User: What is the target?

Reply: It is a protein with a type-2 cupin domain, and the binder is an 82-residue minibinder.

User: Here are the starting sequences.

Target: MFQQKSKKGYLSPIKGIRMKTLVHGEKTLMTEFRLDRGSLLPTHAHPHEQTGYLVSGKMRLRVGTAEQVIEPGDSWMIPGGMEHGADILEDAVAVEVFAPVREDYLPKKDD

Binder: SSEEFKAAMRAILKLAKQGDEKAQQIMWEYVTGPIPFLRWKYKKAKKLAKKGDKEAKEFVKEYEKNREFYNELKNGFLFGNQ

Structure prediction before any mutation:
């Protein structure tokens, strides 16, 4: 379905990190992250595979034991189960897609 | 014990909601990783349990016992500051 650009619906569970689920279907979910310079996305791992694209800014992405400075226009893939995190070097906007859908990013009762 | 762990995580959630950065990091790591892994396993275990798999039945029972706790942490951390 469609999601028009909006300033509404952002969550901020960590200081300096705003996130919003843009759209989702049966198999995929797309999230936008707005990341303040100097912020840390803590290392975590989850079963969902993810791909991403940096719209603006700069960050150092850690995937397993590798790391890469990510600039606008760059993309990445993180296999399910692999640890990853990021250090935000310049105010950034990133878009990520998860498969299967990250239902934990949807506000509903867990059945 | 399980109840001691739950009490500790609820205390960390409260601190995270108040802006404590270490608590936010702990909650991020737990809510966005281990809990999704448990939910993933639960979905698979439900199908196997219907087919009679004994280990799957035990996992389903344990997950459902703790379901409200997992939802409390997820919803409180990710959506509680809406």
């Amino acid at each position: 379905m469609f999601q028009q650009k909006s300033k509404k619906g952002y969550l901020s569970p960590i200081k300096g990190i705003r996130m919003k689920t843009l759209v989702h279907g049966e198999k995929t979910l797309m999230t936008e992250f707005r990341l303040d310079r100097g912020s840390l996305l803590p290392t975590h791992a989850h079963p969902h595979e993810q791909t991403g694209y940096l719209v603006s800014g700069k960050m150092r992405l850690r995937v397993g034991t590798a790391e890469q400075v990510i600039e606008p226009g760059d993309s990445w893939m993180i296999p399910g189960g692999m640890e990853h995190g990021a250090d935000i070097l310049e105010d950034a906007v990133a878009v990520e897609v998860f498969a299967p859908v990250r239902e934990d990013y949807l506000p509903k009762k867990d059945d | 014990s399980s109840e001691e762990f739950k009490a500790a995580m609820r205390a960390i959630l409260k601190l995270a909601k108040q802006g404590d950065e270490k608590a936010q990091q702990i909650m991020w790591e737990y809510v966005t990783g281990p809990i999704p892994f448990l939910r993933w396993k639960y979905k698979k275990a439900k199908k196997l349990a219907k087919k009679g798999d004994k280990e799957a039945k035990e996992f389903v029972k344990e997950y459902e016992k703790n379901r409200e706790f997992y939802n409390e942490l997820k919803n409180g951390f990710l959506f509680g500051n809406q």

Where do they meet?

Reply: The binder's second and third helices lie across the target's loops around Pro13 and Pro42 to His48, and its C-terminal stretch from Arg102 to Asp111. All structures and binding effects here are computed, not measured.

User: Each round changes the baseline, the best binder so far. The first puts valine in place of Thr32, arginine in place of both Asn71 and Lys74, and leucine in place of Asn75. Is predicted binding up, down or flat?

Reply: Up, in the prediction, so these changes enter the baseline. On helix 3, both arginines form salt bridges with target Asp111, and Arg74 hydrogen-bonds to the backbone of Asp104, Leu106 and Lys109. Leu75 settles against target Pro107. On helix 2, Val32 trades a hydrogen bond to target His44 for packing. Arginine's positive charge and multiple donors plausibly suit this acidic tail, though the four changes share the credit.

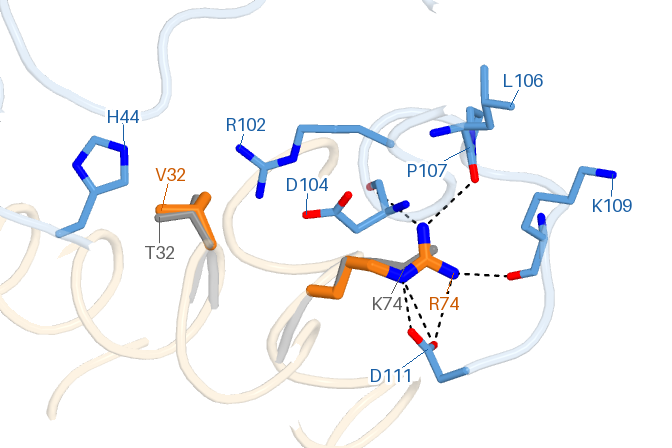
Arginine in place of Lys74 and valine in place of Thr32 near target His44, Asp104 and Asp111, with old side chains gray, new ones orange and target residues blue. These views use one predicted model apiece and draw its polar contacts as dashes; some don't hold up in repeat predictions, and the text doesn't count them.

User: How does lysine in place of Glu29, with alanine in place of Trp40, look for predicted binding?

Reply: Promising: predicted binding improves, and both are carried forward. On helix 2, Lys29 lies against target Pro42 as the glutamate did. Ala40 keeps target Pro47 but gives up His48 and Pro100. The contacts don't explain the gain; perhaps the tryptophan crowded this loop.

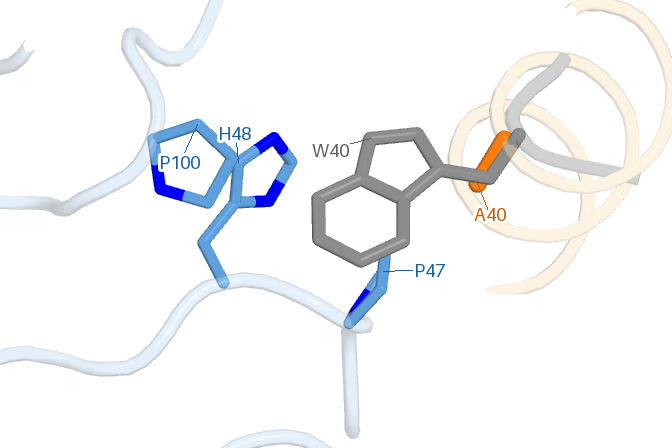
Alanine in place of Trp40, beside target Pro47, His48 and Pro100.

User: With glutamate in place of Tyr63 and lysine in place of Tyr70, would modelled binding be weaker or stronger?

Reply: Weaker, the prediction suggests, so the baseline stands. Tyr63 on helix 3 rests on target Asp111 and hydrogen-bonds to its backbone. Glutamate does neither, and brings negative charge toward an acidic tail. Position 70 only grazes Asp111 either way.

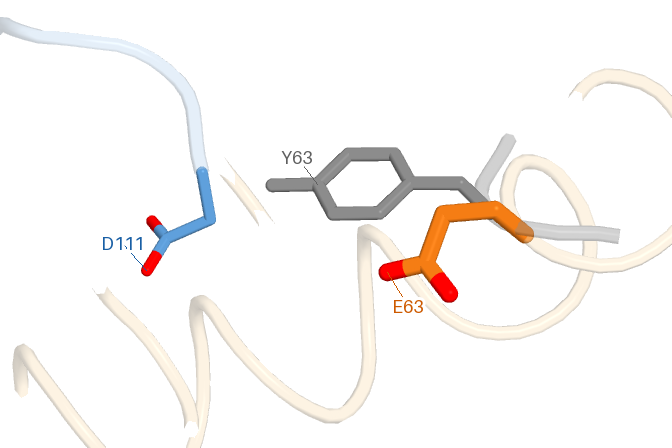
Glutamate in place of Tyr63, with target Asp111.

User: Summarise the consequence of arginine in place of Gln25 and isoleucine in place of Val32.

Reply: Essentially unaltered binding is predicted, and neither is kept. Arg25 adds target Leu40 to its Pro42 contact, while Ile32 reaches Tyr105 as well as His44. These helix 2 positions seem to accept larger side chains without profiting from them.

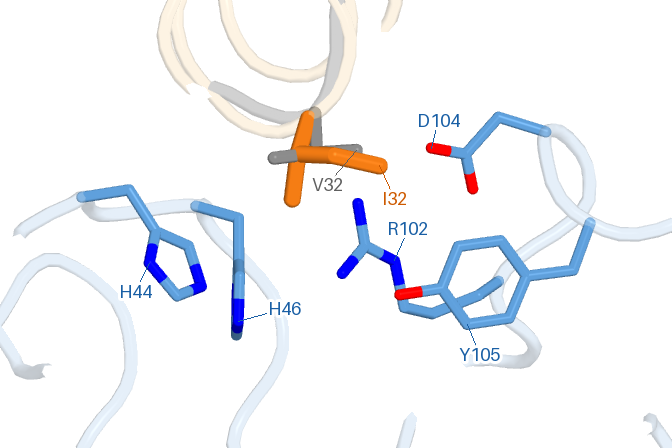
Isoleucine in place of Val32, near target His44, Arg102 and Tyr105.

User: Would tyrosine in place of Arg39 and arginine in place of Tyr70 be expected to raise or lower binding?

Reply: Lower it sharply, by the prediction. Arg39 on helix 2 pairs with target Glu103 and hydrogen-bonds to the backbone of Asp110; the neutral tyrosine merely leans on Asp111. Binder Lys43 and Arg71 lose their salt bridges too, and Arg70 finds no steady partner. A network of charge pairs appears to unravel.

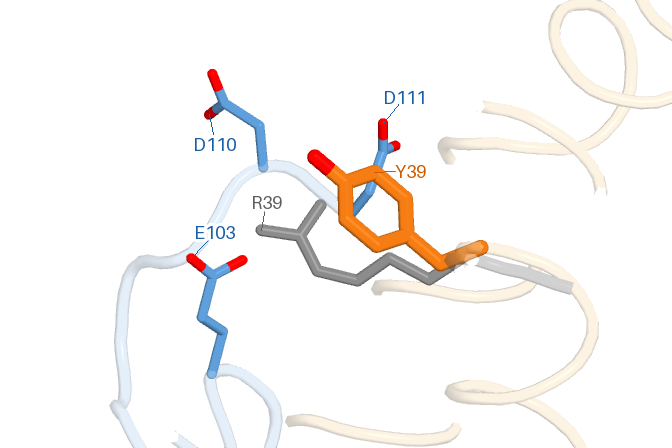
Tyrosine in place of Arg39, with target Glu103, Asp110 and Asp111.

User: Is computed binding better or worse with methionine in place of Arg67 and tyrosine in place of Arg74?

Reply: Far worse than the baseline, as modelled. Met67 leaves target Asp111. Tyr74 still touches target Asp104 but lacks the arginine's salt bridge and backbone hydrogen bonds, and binder Leu75 slips off Pro107. An aromatic ring is probably a poor substitute for a charged hydrogen-bond donor here.

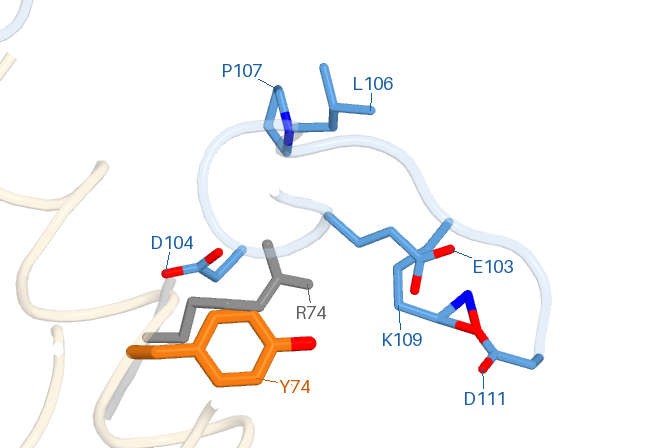
Tyrosine in place of Arg74, near target Asp104, Leu106, Lys109 and Asp111.

User: Up, down or flat after histidine in place of both Phe37 and Arg71?

Reply: Down, computationally. On helix 2, the smaller, more polar His37 keeps target Ala45, His46 and Pro47 but misses Gly81. His71 shifts to target Lys109 and Asp110 and, being mostly neutral, forfeits the Asp111 salt bridge. Either loss could matter.

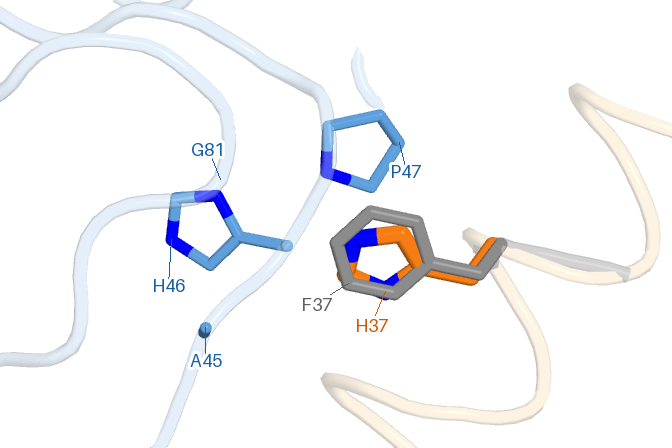
Histidine in place of Phe37, with target Ala45, His46, Pro47 and Gly81.

User: How do leucine in place of Arg74 and tryptophan in place of Leu78 look?

Reply: Very poor; predicted binding deteriorates greatly. Leu74 cannot make any of the arginine's polar links. Trp78 on helix 3 adds target Met19 and Asp104 to its contacts, but binder Trp28 loses Pro13 and Met19, suggesting that the two bulky rings compete for one patch.

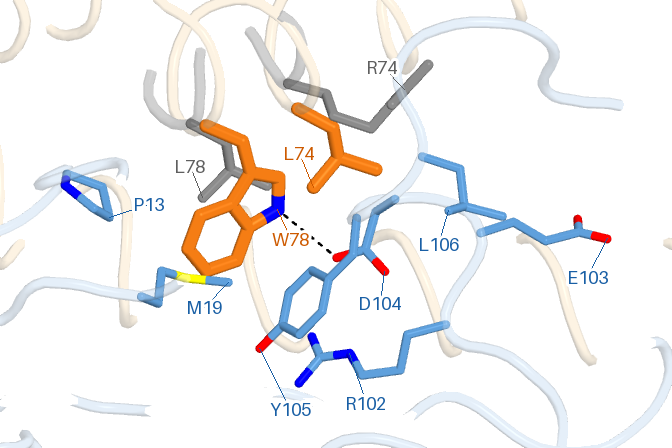
Tryptophan in place of Leu78 and leucine in place of Arg74, near target Pro13, Met19 and Asp104.

User: Take glutamate in place of Gln25, methionine in place of Arg67, and glutamine in place of both Val32 and Arg71. Is predicted binding weaker or stronger?

Reply: Weaker, as computed. Glu25 and Met67 keep their predecessors' contacts, and Gln32 gains hydrogen bonds to target Arg102 and Tyr105. Gln71, however, loses the Asp111 salt bridge. Binder Arg39 and Arg74 pick up target Asp110, yet the binder has fewer positive charges facing the tail, which may outweigh those gains.

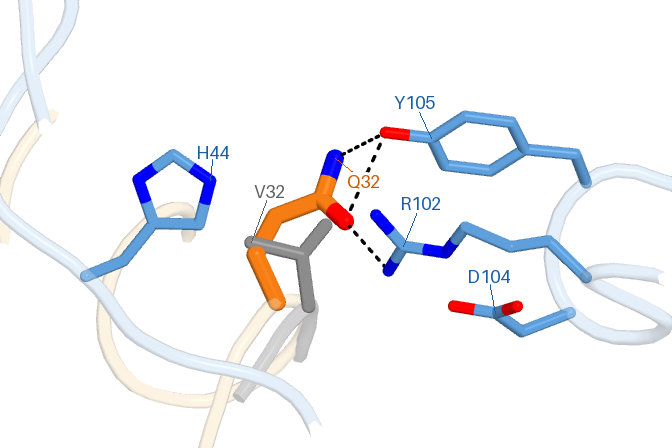
Glutamine in place of Val32, with target His44, Arg102 and Tyr105.

User: What is the consequence of tyrosine in place of Leu78 and leucine in place of Phe79?

Reply: Greatly reduced binding is expected. Phe79, late in helix 3, covers target Leu11, Tyr105 and Pro107, whereas leucine just brushes Leu11. Tyr78 reaches target Met19 while binder Trp28 loses it, as happened with tryptophan at 78. This hydrophobic patch seems to prefer the smaller residue at 78 and the ring at 79.

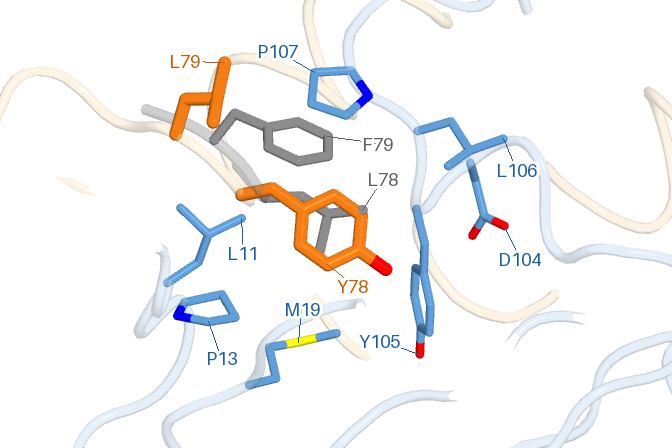
Tyrosine in place of Leu78 and leucine in place of Phe79, near target Leu11, Pro13, Met19, Tyr105 and Pro107.

User: Would methionine in place of Gln25, aspartate in place of Ala40, histidine in place of Lys43 and phenylalanine in place of Tyr70 raise predicted binding or lower it?

Reply: Lower it, according to the prediction. Met25 extends from target Pro42 to Ile14 and Leu40, Asp40 stays on Pro47, and Phe70 makes no lasting contact. His43 gives up the salt bridge to target Glu103, a plausible cost that extra hydrophobic packing fails to repay.

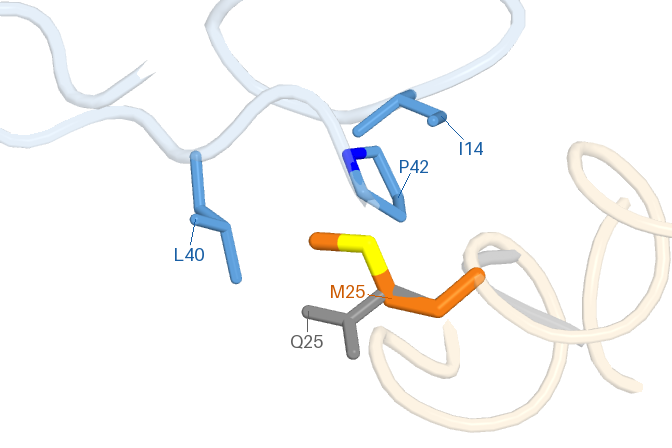
Methionine in place of Gln25, with target Ile14, Leu40 and Pro42.

User: Better or worse with tyrosine in place of both Pro36 and Phe37?

Reply: Much worse, the prediction says. Tyr36 reaches beyond target Pro47 to Asp104 and hydrogen-bonds to His48. But Tyr37 loses target Gly81, and binder Val32 loses its backbone hydrogen bond to Arg102. The added bulk may push helix 2 out of position.

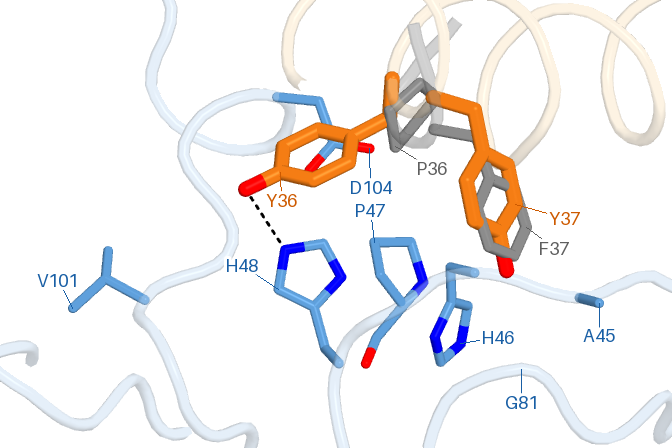
Tyrosine in place of both Phe37 and Pro36, near target Ala45 to His48, Gly81 and Asp104.

User: Predicted binding after tyrosine in place of Lys29 and asparagine in place of Arg74: up, down or flat?

Reply: Steeply down, as computed. Tyr29 leaves target Pro42 and scarcely meets Thr43. Asn74 only skims target Lys108; it is polar, but presumably too short and lacking the charge to bridge the tail. Farther away, binder Glu21 loses its salt bridge to Lys15.

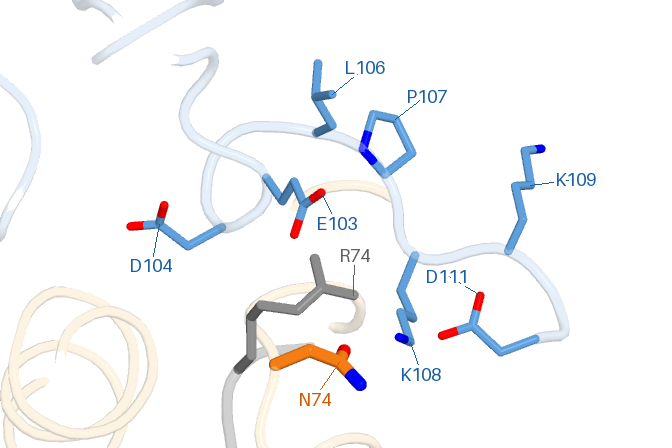
Asparagine in place of Arg74, near target Asp104, Lys108 and Asp111.

User: How does phenylalanine in place of Lys29, with glutamate in place of Arg39, look?

Reply: Poor, with a large predicted drop. Like tyrosine, Phe29 comes off target Pro42. Glu39 finds a salt bridge with target Lys109 but sits close to Glu103, turning attraction into likely repulsion. Binder Arg74 also loses its pairing with Asp111.

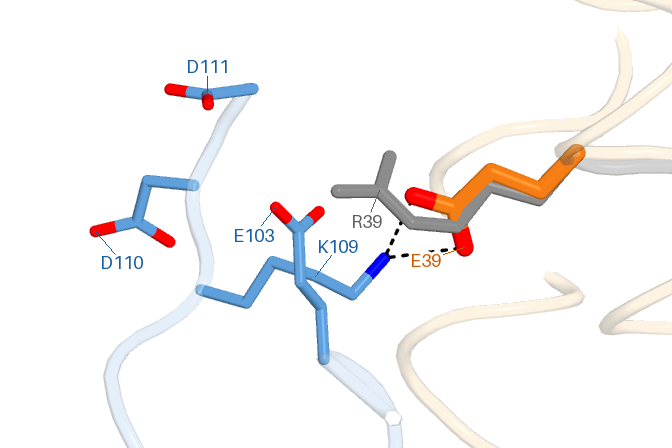
Glutamate in place of Arg39, with target Glu103, Lys109, Asp110 and Asp111.

User: With valine in place of Pro34, is predicted binding weaker or stronger?

Reply: Stronger, as modelled, and the change joins the baseline. Pro34 has no steady target contact, valine only grazes target Ala45, and binder Val32 stops packing against His44, so contacts don't account for it. Proline lacks a backbone NH, and replacing it may let helix 2 take a better shape.

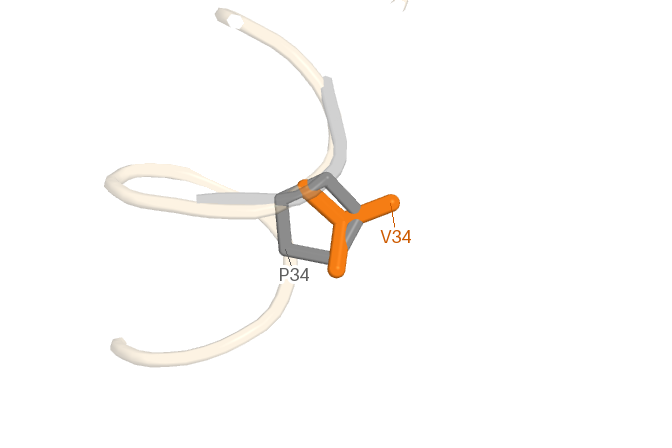
Valine in place of Pro34, with no target residue near enough to draw.

User: Summarise the effect of histidine in place of Lys43 and methionine in place of Tyr63.

Reply: Reduced binding is predicted. His43 loses the salt bridge to target Glu103, Met63 loses touch with Asp111, and binder Arg71 no longer pairs with Asp111 either. Both original residues may help hold the acidic stretch in place.

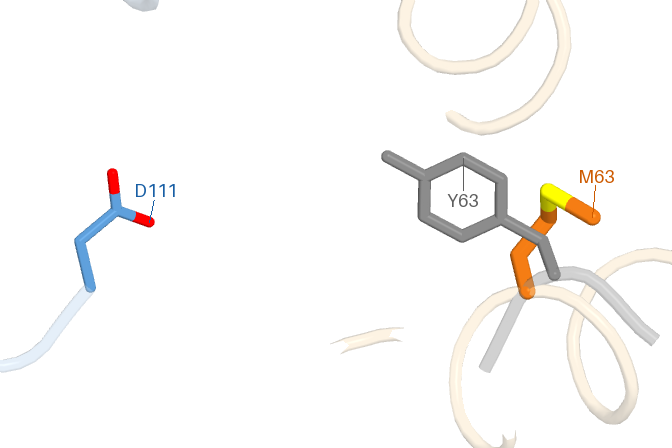
Methionine in place of Tyr63, with target Asp111.

User: Would glutamate in place of Arg39 and histidine in place of Arg71 raise or lower modelled binding?

Reply: They are expected to lower it. Glu39 sits near two like charges, target Glu103 and Asp111, while His71 hardly reaches Lys109. Both arginines' salt bridges disappear, along with that of binder Arg74, consistent with these residues gripping the tail together.

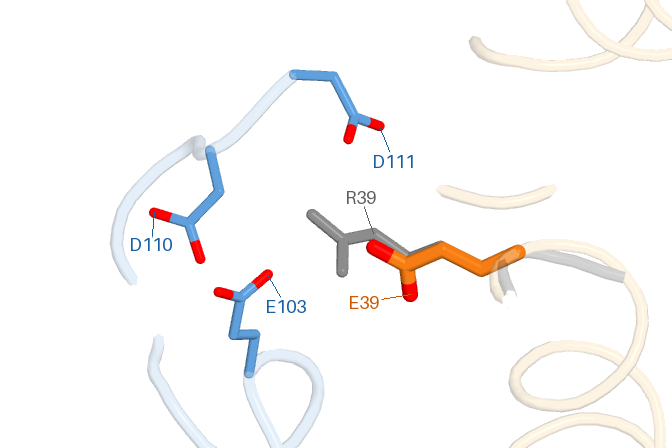
Glutamate in place of Arg39, near target Glu103, Asp110 and Asp111.

User: Consider phenylalanine in place of Gln24, methionine in place of Arg39, glutamine in place of Arg71 and lysine in place of Arg74. Better or worse?

Reply: Far worse, as modelled. All three arginine salt bridges go; even Lys74, though positive, keeps just target Asp104 packing and one hydrogen bond, to the Leu106 backbone. On helix 2, Phe24 spreads over target Pro13, Ile14, Ile17 and Pro42 but loses the hydrogen bond to the Lys15 backbone, and binder Trp28 loses Pro13 and Ile14. The blame cannot be divided.

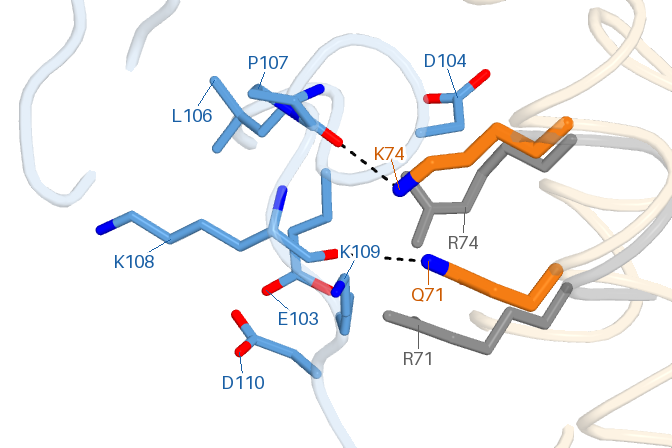
Lysine in place of Arg74 and glutamine in place of Arg71, near target Asp104, Leu106, Lys108 and Lys109.

User: Up, down or flat with tyrosine in place of Gln24 and leucine in place of Phe77?

Reply: Down by a wide margin, in the prediction. Leu77 still meets target Pro13. Tyr24 swaps the backbone hydrogen bond to target Lys15 for one to Leu40, while binder Trp28 loses Ile14 and Met19, and Glu21 its salt bridge. Again, a ring at 24 seems to disturb its neighbours.

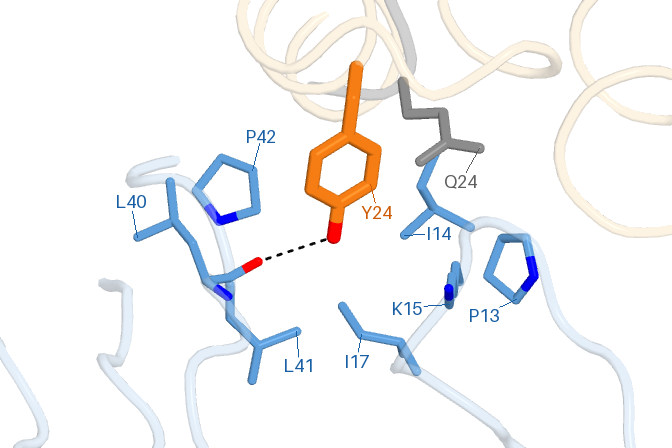
Tyrosine in place of Gln24, near target Ile14, Lys15, Leu40 and Pro42.

User: Which design is best overall?

Reply: The baseline from round 15, carrying Lys29, Val32, Val34, Ala40, Arg71, Arg74 and Leu75. It is predicted to bind far better than the start, with a confidently modelled interface.

Final binder: SSEEFKAAMRAILKLAKQGDEKAQQIMWKYVVGVIPFLRAKYKKAKKLAKKGDKEAKEFVKEYEKNREFYRELRLGFLFGNQ

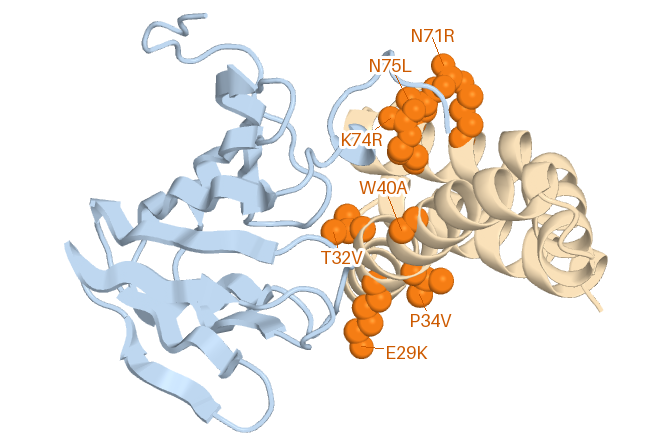
The whole final complex, with the target pale blue, the binder pale orange and side chains that differ from the start as orange spheres.

User: What does this target want from a binder?

Reply: The predictions favor positive charge along its acidic end: binder Arg39 and Lys43 against target Glu103, and Arg71 and Arg74 against Asp111, supported by Tyr63 and Arg67. Arg74 also ties down the target's backbone, and every variant replacing it fares far worse.

They also favor fitted hydrophobic packing: binder Trp28 among target Pro13, Ile14, Met19 and His44, Phe37 on Ala45 to Pro47, Leu78 on Pro13 and Tyr105, and Leu75 and Phe79 around Pro107. Binder Glu21 and Gln24 supply polar links to target Lys15. Alanine suffices at binder position 40, and valine is preferred to proline at 34.

They argue against neutral or acidic replacements for the salt-bridging residues, and against aromatic rings at binder positions 24, 29, 36 and 78, which often gain contacts only as others are lost. Only Val34 is tested alone, so the other preferences are inferred from combined changes.